# Minibinder substitutions against a PD-(D/E)XK endonuclease-like domain

The target is a PD-(D/E)XK endonuclease-like domain-containing protein from a Candidatus Woesearchaeota archaeon.

Target sequence: MVGQQSEARLVNRWLAKFHRTDPQWTRVRLGQVANHKEAKMYSVILRWADAVFLHDGKIHIVEGKLRPAPGAFGQLELYAELIKVTPEFSQYKSWHVVQILLTPIVDLNMVEQAKKKGILYEVFNDF

Starting binder: MAVILRVHGRFTSSEAREIARQFLEASRASGDPEAERWRIVETDDAVEILDERDRLVARISKS

Folding the sequences together gives this model.
């Protein structure tokens, strides 16, 4: 199975297995702007992270990819900035942010790039 | 040090050791001075890479 539904299942199954008791949200809108009407008004594009969860006093942002690609790192870097200005998460604005690339594939070139960017490379294939 | 790589899978010990070895070699080749002091430790359910303070750097699960 390919596309957004398979990536959603990857993320949801991983959360259910390893973070079931952690406070969590999926398909999380990030940024100051709440809806498409405001997005047009302020010339922004609405952004959604695949998941956000709280664990060990840190806020974790998850991007699920069936095939890891450099674009995932850009998404995670942007989301780490946007979550700091997202009203729904204002009580956590000073928490350390953990960025996670979640994928079923071990790709050592992408692992090395994640390492350089301080992004956790998480591999899970039971979904 | 924060965990860099976490692999959940049904790997044999041989497969898990190879993934850990390749990751360690790649990290050393990239010029990471801390990677020279990392070590591979095998447990019943995983192959792990630890730093010099015994903190987890990478974990590859075994079946």
């Amino acid at each position: 199975m390919v596309g957004q539904q398979s990536e959603a299942r990857l993320v949801n199954r991983w959360l259910a297995k390893f973070h079931r008791t952690d406070p969590q949200w999926t398909r999380v809108r990030l940024g100051q702007v709440a809806n498409h009407k405001e997005a047009k008004m302020y010339s922004v594009i609405l952004r959604w992270a695949d998941a956000v969860f709280l664990h060990d006093g840190k806020i974790h942002i998850v991007e699920g990819k069936l095939r890891p690609a450099p674009g995932a790192f850009g998404q995670l870097e942007l989301y780490a900035e946007l979550i700091k200005v997202t009203p729904e998460f204002s009580q956590y604005k000073s928490w350390h942010v953990v960025q996670i690339l979640l994928t079923p594939i071990v790709d050592l070139n992408m692992v090395e790039q994640a390492k350089k960017k301080g992004i956790l490379y998480e591999v899970f294939n039971d979904f | 040090m924060a965990v860099i790589l976490r692999v959940h899978g049904r790997f044999t010990s041989s497969e898990a050791r190879e993934i850990a070895r390749q990751f360690l070699e790649a990290s050393r080749a990239s010029g990471d001075p801390e990677a020279e002091r990392w070590r591979i430790v095998e447990t019943d359910d995983a192959v792990e890479i630890l730093d010099e303070r015994d903190r987890l750097v990478a974990r590859i699960s075994k079946s």

All structures and binding outcomes here are computed predictions, not measurements.

## I4->A

Q: How should I4->A rank in predicted binding against the parent, meaning the best design so far?

A: Far above it. In the loop before the binder's first strand, alanine keeps isoleucine's contact with target K115 and its backbone hydrogen bond to target Y121. Binder F23 now reaches K115 and binder S27 gains a hydrogen bond to target E112, while binder D32 stops packing against K115. The smaller side chain may let the binder's first helix settle against the target. This variant becomes the parent, and stays so until another outranks it.

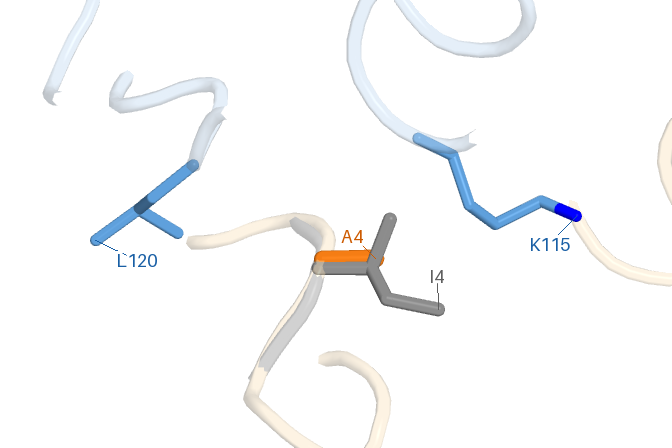
I4->A beside target K115 and L120, with the old side chain gray, the new one orange and target residues blue. In every panel, a dashed line is a polar contact in that particular model; the text counts only contacts that most of the models share.

## R6->N and Q22->L

Q: What do R6->N and Q22->L do to predicted binding?

A: They weaken it greatly. On the binder's first strand, asparagine keeps the backbone bonds to target Y121 and V123, but replaces arginine's salt bridge to target E122 with a hydrogen bond and no longer reaches target L120. In the first helix, leucine touches target L108 as glutamine does. The lost charge pair is a plausible cause, though the substitutions are not separated.

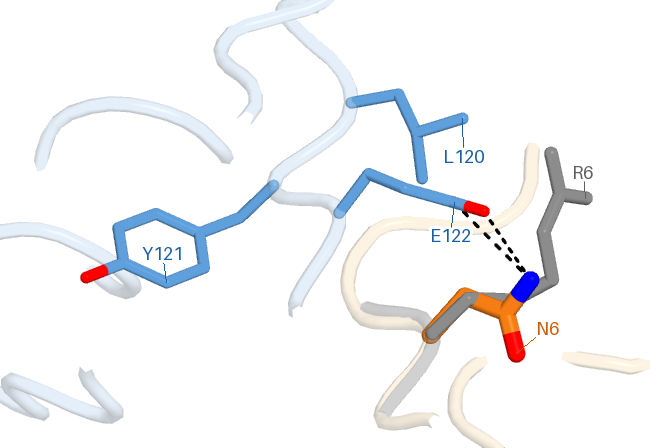
R6->N with target L120, Y121 and E122.

## A26->F

Q: Is A26->F predicted to be a stronger binder, a weaker binder, or no change?

A: No real change. In the binder's first helix, alanine touches only target E112; the ring also reaches L108 and N109, and binder F23 gains contact with L108. However, binder Q22 leaves L108, binder S30 loses its hydrogen bond to E112, and binder D32 comes near that like charge. Gains and losses appear to cancel, and the parent stays.

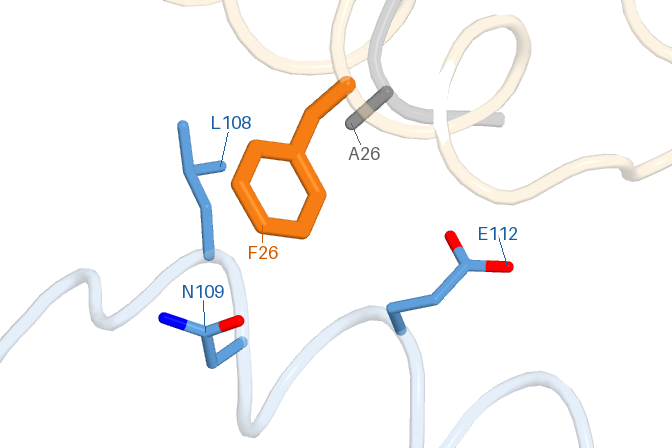
A26->F with target L108, N109 and E112.

## F23->Y and S27->G

Q: Where should the variant with F23->Y and S27->G rank against the parent?

A: Far below in predicted binding, with no reliable placement on the target. In the parent's first helix, F23 rests against target V111 and K115, and S27 hydrogen-bonds to target E112. Tyrosine brings a hydroxyl to a largely nonpolar contact, while glycine removes one and tends to destabilize helices. Either could be responsible.

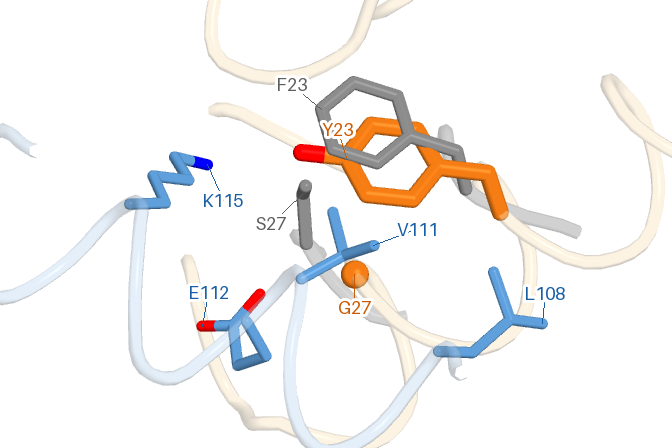
F23->Y and S27->G with target L108, V111, E112 and K115.

## Q22->T

Q: How does Q22->T affect predicted binding?

A: It weakens it. Both side chains touch target L108, so the contacts do not explain the drop. Threonine branches next to the backbone, which may suit the binder's helix less well.

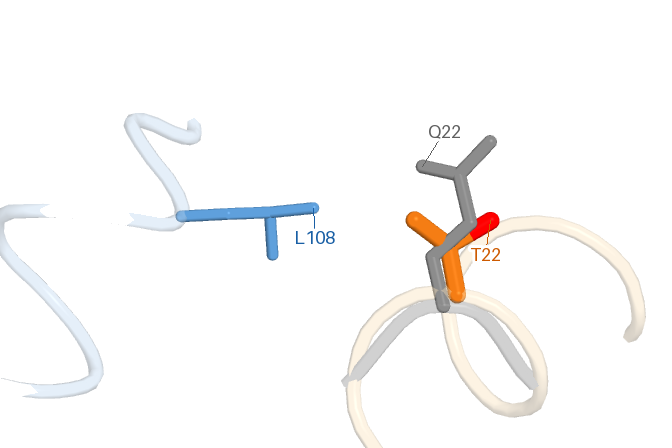
Q22->T beside target L108.

## A4->M and S27->D

Q: Taken together, are A4->M and S27->D expected to give a stronger binder, a weaker one, or no change?

A: A much weaker binder. Methionine keeps alanine's contacts, but binder F23 loses target K115. Aspartate forms a salt bridge with K115, yet gives up serine's hydrogen bonds to target E112 and puts a negative charge beside it. Repulsion, crowding at binder position 4, or both may outweigh the new charge pair.

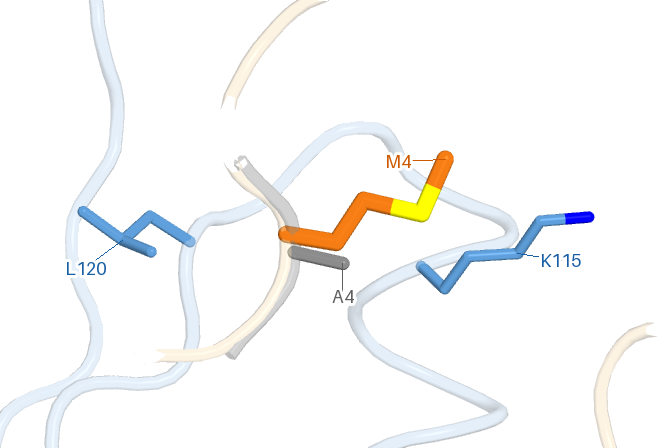
A4->M with target K115 and L120.

## A4->L and S30->V

Q: How should the variant with A4->L and S30->V rank against the parent?

A: Far below, and no dependable complex is predicted. Leucine adds bulk where alanine meets target K115. Valine, in the binder's first helix, cannot make serine's hydrogen bond to target E112. The share of each substitution is unknown.

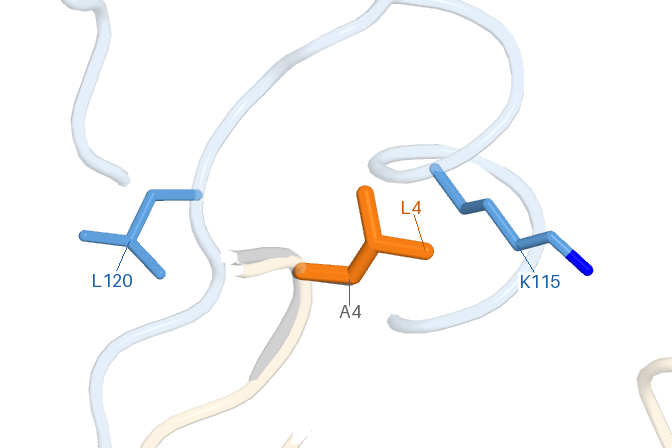
A4->L with target K115 and L120.

## L5->I and A26->L

Q: What do L5->I and A26->L do to predicted binding?

A: They weaken it sharply, leaving the binder's placement uncertain. In the parent, strand residue L5 lies against target V111 and Y121, and A26 against target E112. Since position 26 tolerates phenylalanine, isoleucine's different branching at position 5 is the likelier problem, though this is only an inference.

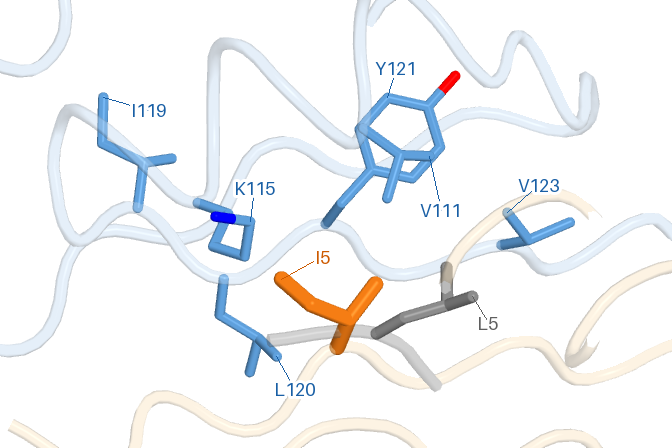
L5->I with target V111, Y121 and neighboring residues.

## V7->I and Q22->F

Q: Which prediction fits V7->I with Q22->F: stronger binder, weaker binder, or no change?

A: Weaker binder, by a wide margin. On the binder's first strand, isoleucine meets target V106 and V123 just as valine does, and phenylalanine keeps glutamine's contact with target L108. Both add bulk without finding new partners, but the contacts reveal no specific cause.

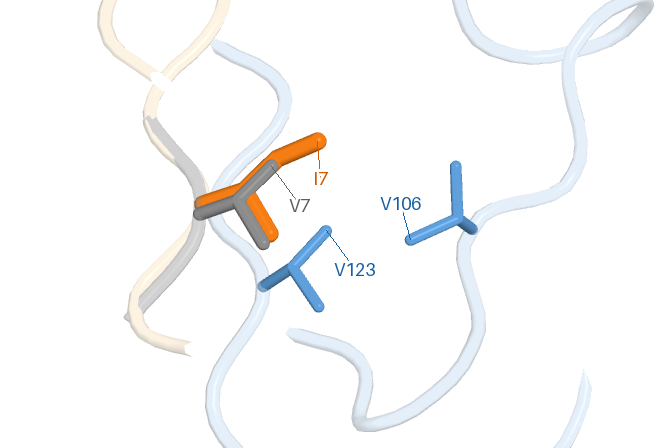
V7->I with target V106 and V123.

## Q22->N

Q: How should Q22->N rank against the parent in predicted binding?

A: About level, so it is not carried forward. The shorter amide only grazes target L108, which suggests that glutamine's closer contact contributes little. Threonine keeps that contact and fares worse, so touching L108 does not seem to decide the outcome here.

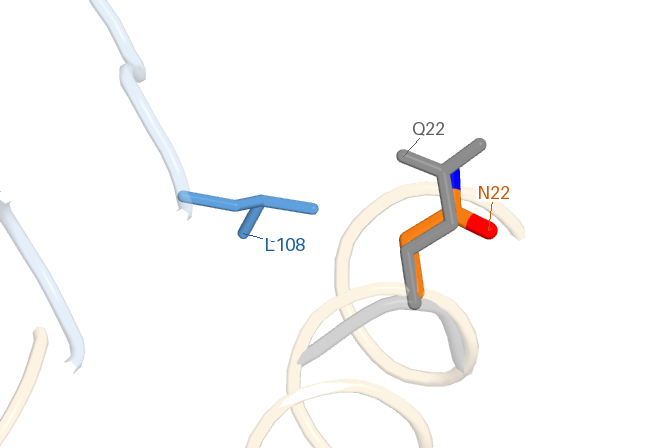
Q22->N beside target L108.

## F23->R

Q: What does F23->R do to predicted binding?

A: It weakens it severely, and the binder finds no convincing position on the target. Phenylalanine covers target V111 and contacts K115. Arginine would put a positive charge against a hydrophobic residue and near another positive charge. This single substitution supports a need for nonpolar packing at binder position 23.

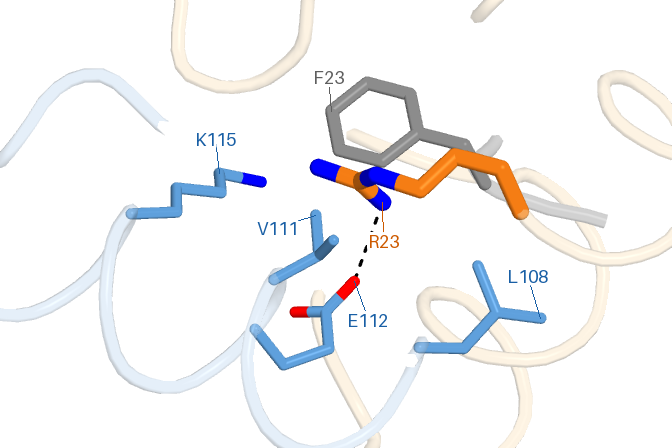
F23->R with target L108, V111, E112 and K115.

## A26->H

Q: Does A26->H sort as a predicted stronger binder, weaker binder, or no change?

A: No appreciable change. Histidine extends alanine's contact with target E112 to L108 and N109, hydrogen-bonding to N109, and binder F23 also reaches L108. In exchange, binder Q22 leaves L108, the side chains of binder S27 and S30 lose their bonds to E112, and binder D32 approaches that glutamate. Like phenylalanine, this ring seems to trade one set of contacts for another. The parent stays.

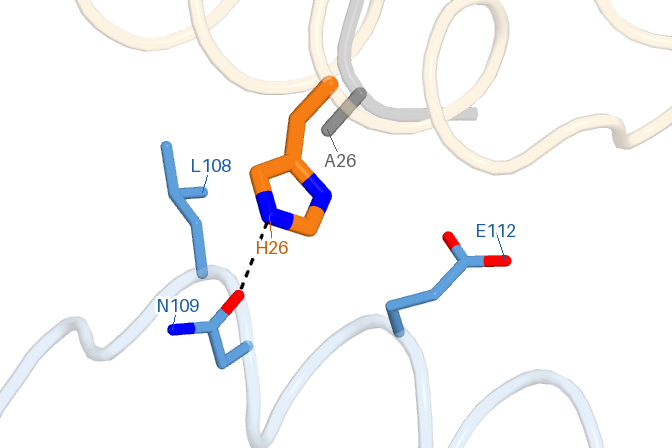
A26->H with target L108, N109 and E112.

## A4->V

Q: Where should A4->V rank against the parent in predicted binding?

A: Far below. Valine retains the contacts with target K115 and Y121, but binder F23 loses K115 and the side chain of binder S27 loses its bond to target E112. These are the very contacts gained on replacing isoleucine with alanine. Valine and isoleucine both branch next to the backbone, and that shape may hold the binder's helix away.

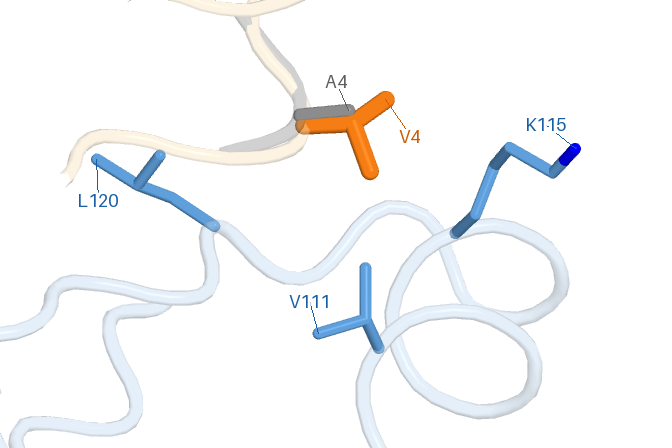
A4->V with target V111, K115 and L120.

## A4->F

Q: How does A4->F affect predicted binding?

A: It weakens it, though less than valine does. The contacts with target K115 and Y121 persist and offer no explanation. Because the large ring costs less than valine, shape probably matters alongside size at binder position 4.

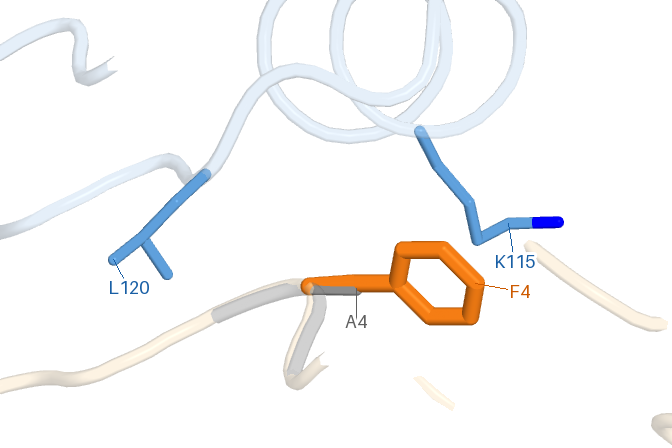
A4->F with target K115 and L120.

## H8->L

Q: Is H8->L expected to make a stronger binder, a weaker binder, or no change?

A: A weaker binder. On the binder's first strand, leucine still touches target F18 and E122 and keeps the backbone bond to V123. It loses histidine's hydrogen bond to E122 and its contact with target F124, while binder V7 slips off target V106. A flat, polar ring appears to suit this mix of aromatic and acidic neighbors better.

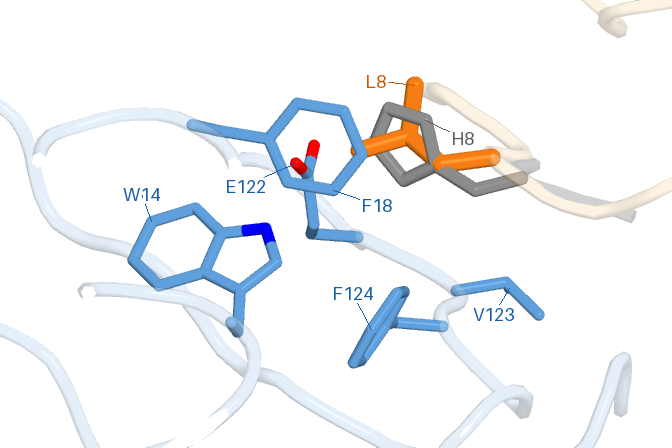
H8->L with target W14, F18, E122, V123 and F124.

## V3->L and R10->P

Q: How should the variant with V3->L and R10->P rank against the parent?

A: Above it in predicted binding, so both substitutions are carried forward. In the binder's opening loop, leucine contacts target L120 as valine does, perhaps with a better hydrophobic fit. Binder position 10, in the loop after the first strand, has no lasting target contact as arginine or proline, though proline may stiffen that loop. The contacts do not explain the gain, and neither substitution can be credited alone.

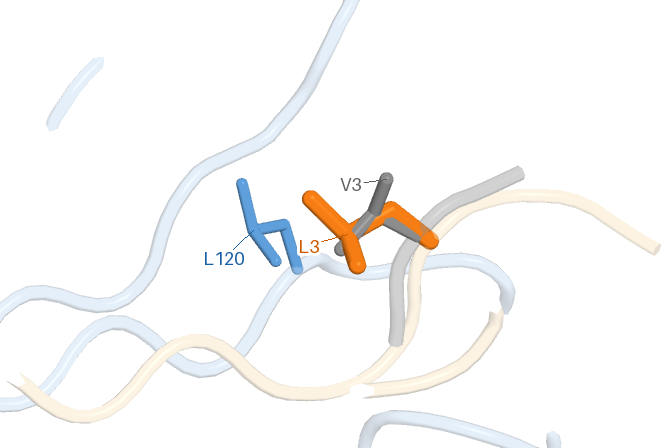
V3->L beside target L120.

## L5->F and V7->L

Q: What do L5->F and V7->L do to predicted binding?

A: They weaken it greatly. Binder position 5 still meets target V111 and Y121, and position 7 still meets V106 and V123, but the binder shifts. Its A26 and S27 lose their contacts with target E112. The added bulk on the strand may push the neighboring helix out of place, although the two substitutions cannot be told apart.

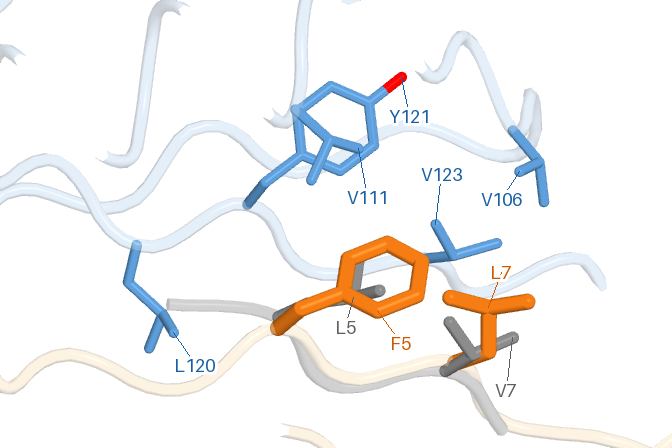
L5->F and V7->L with target V106, V111, Y121 and V123.

## What this target wants from a binder

The best design carries V3->L, I4->A and R10->P. It is predicted to bind far better than the starting binder, with a confidently modelled interface.

Final binder: MALALRVHGPFTSSEAREIARQFLEASRASGDPEAERWRIVETDDAVEILDERDRLVARISKS

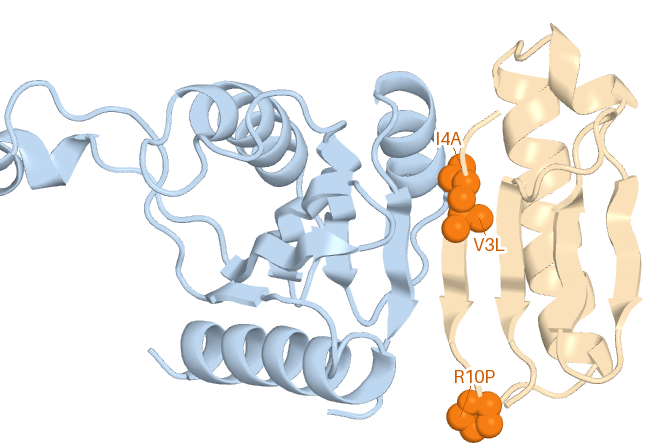
The final complex, with the target pale blue, the binder pale orange and side chains that differ from the start as orange spheres.

The predictions favor pairing the backbone of binder positions 4, 6 and 8 with the target strand at Y121 and V123. Alanine is the best residue tried at position 4. Binder L5 and V7 supply hydrophobic packing against target V111, Y121, V106 and V123, and every paired variant that changes either fares much worse. Target E122 is well served by a salt bridge from binder R6 and a hydrogen bond from H8, whose ring also meets target F18 and F124. Binder L3, against target L120, and P10 are supported only as a pair.

On the binder's first helix, the predictions favor nonpolar F23 against target V111 and K115. The best design also keeps small, neutral S27 and S30 bonded to target E112, with binder D32 pairing with K115 and W38 packing against it. Binder position 26 accepts phenylalanine or histidine without benefit, and position 22 accepts either amide.

The clearest things to avoid are branching or bulk at binder position 4, arginine at 23, leucine at 8 and threonine at 22. Paired variants also caution against larger residues at 5 and 7, losing the positive charge at 6, and placing an acid beside target E112.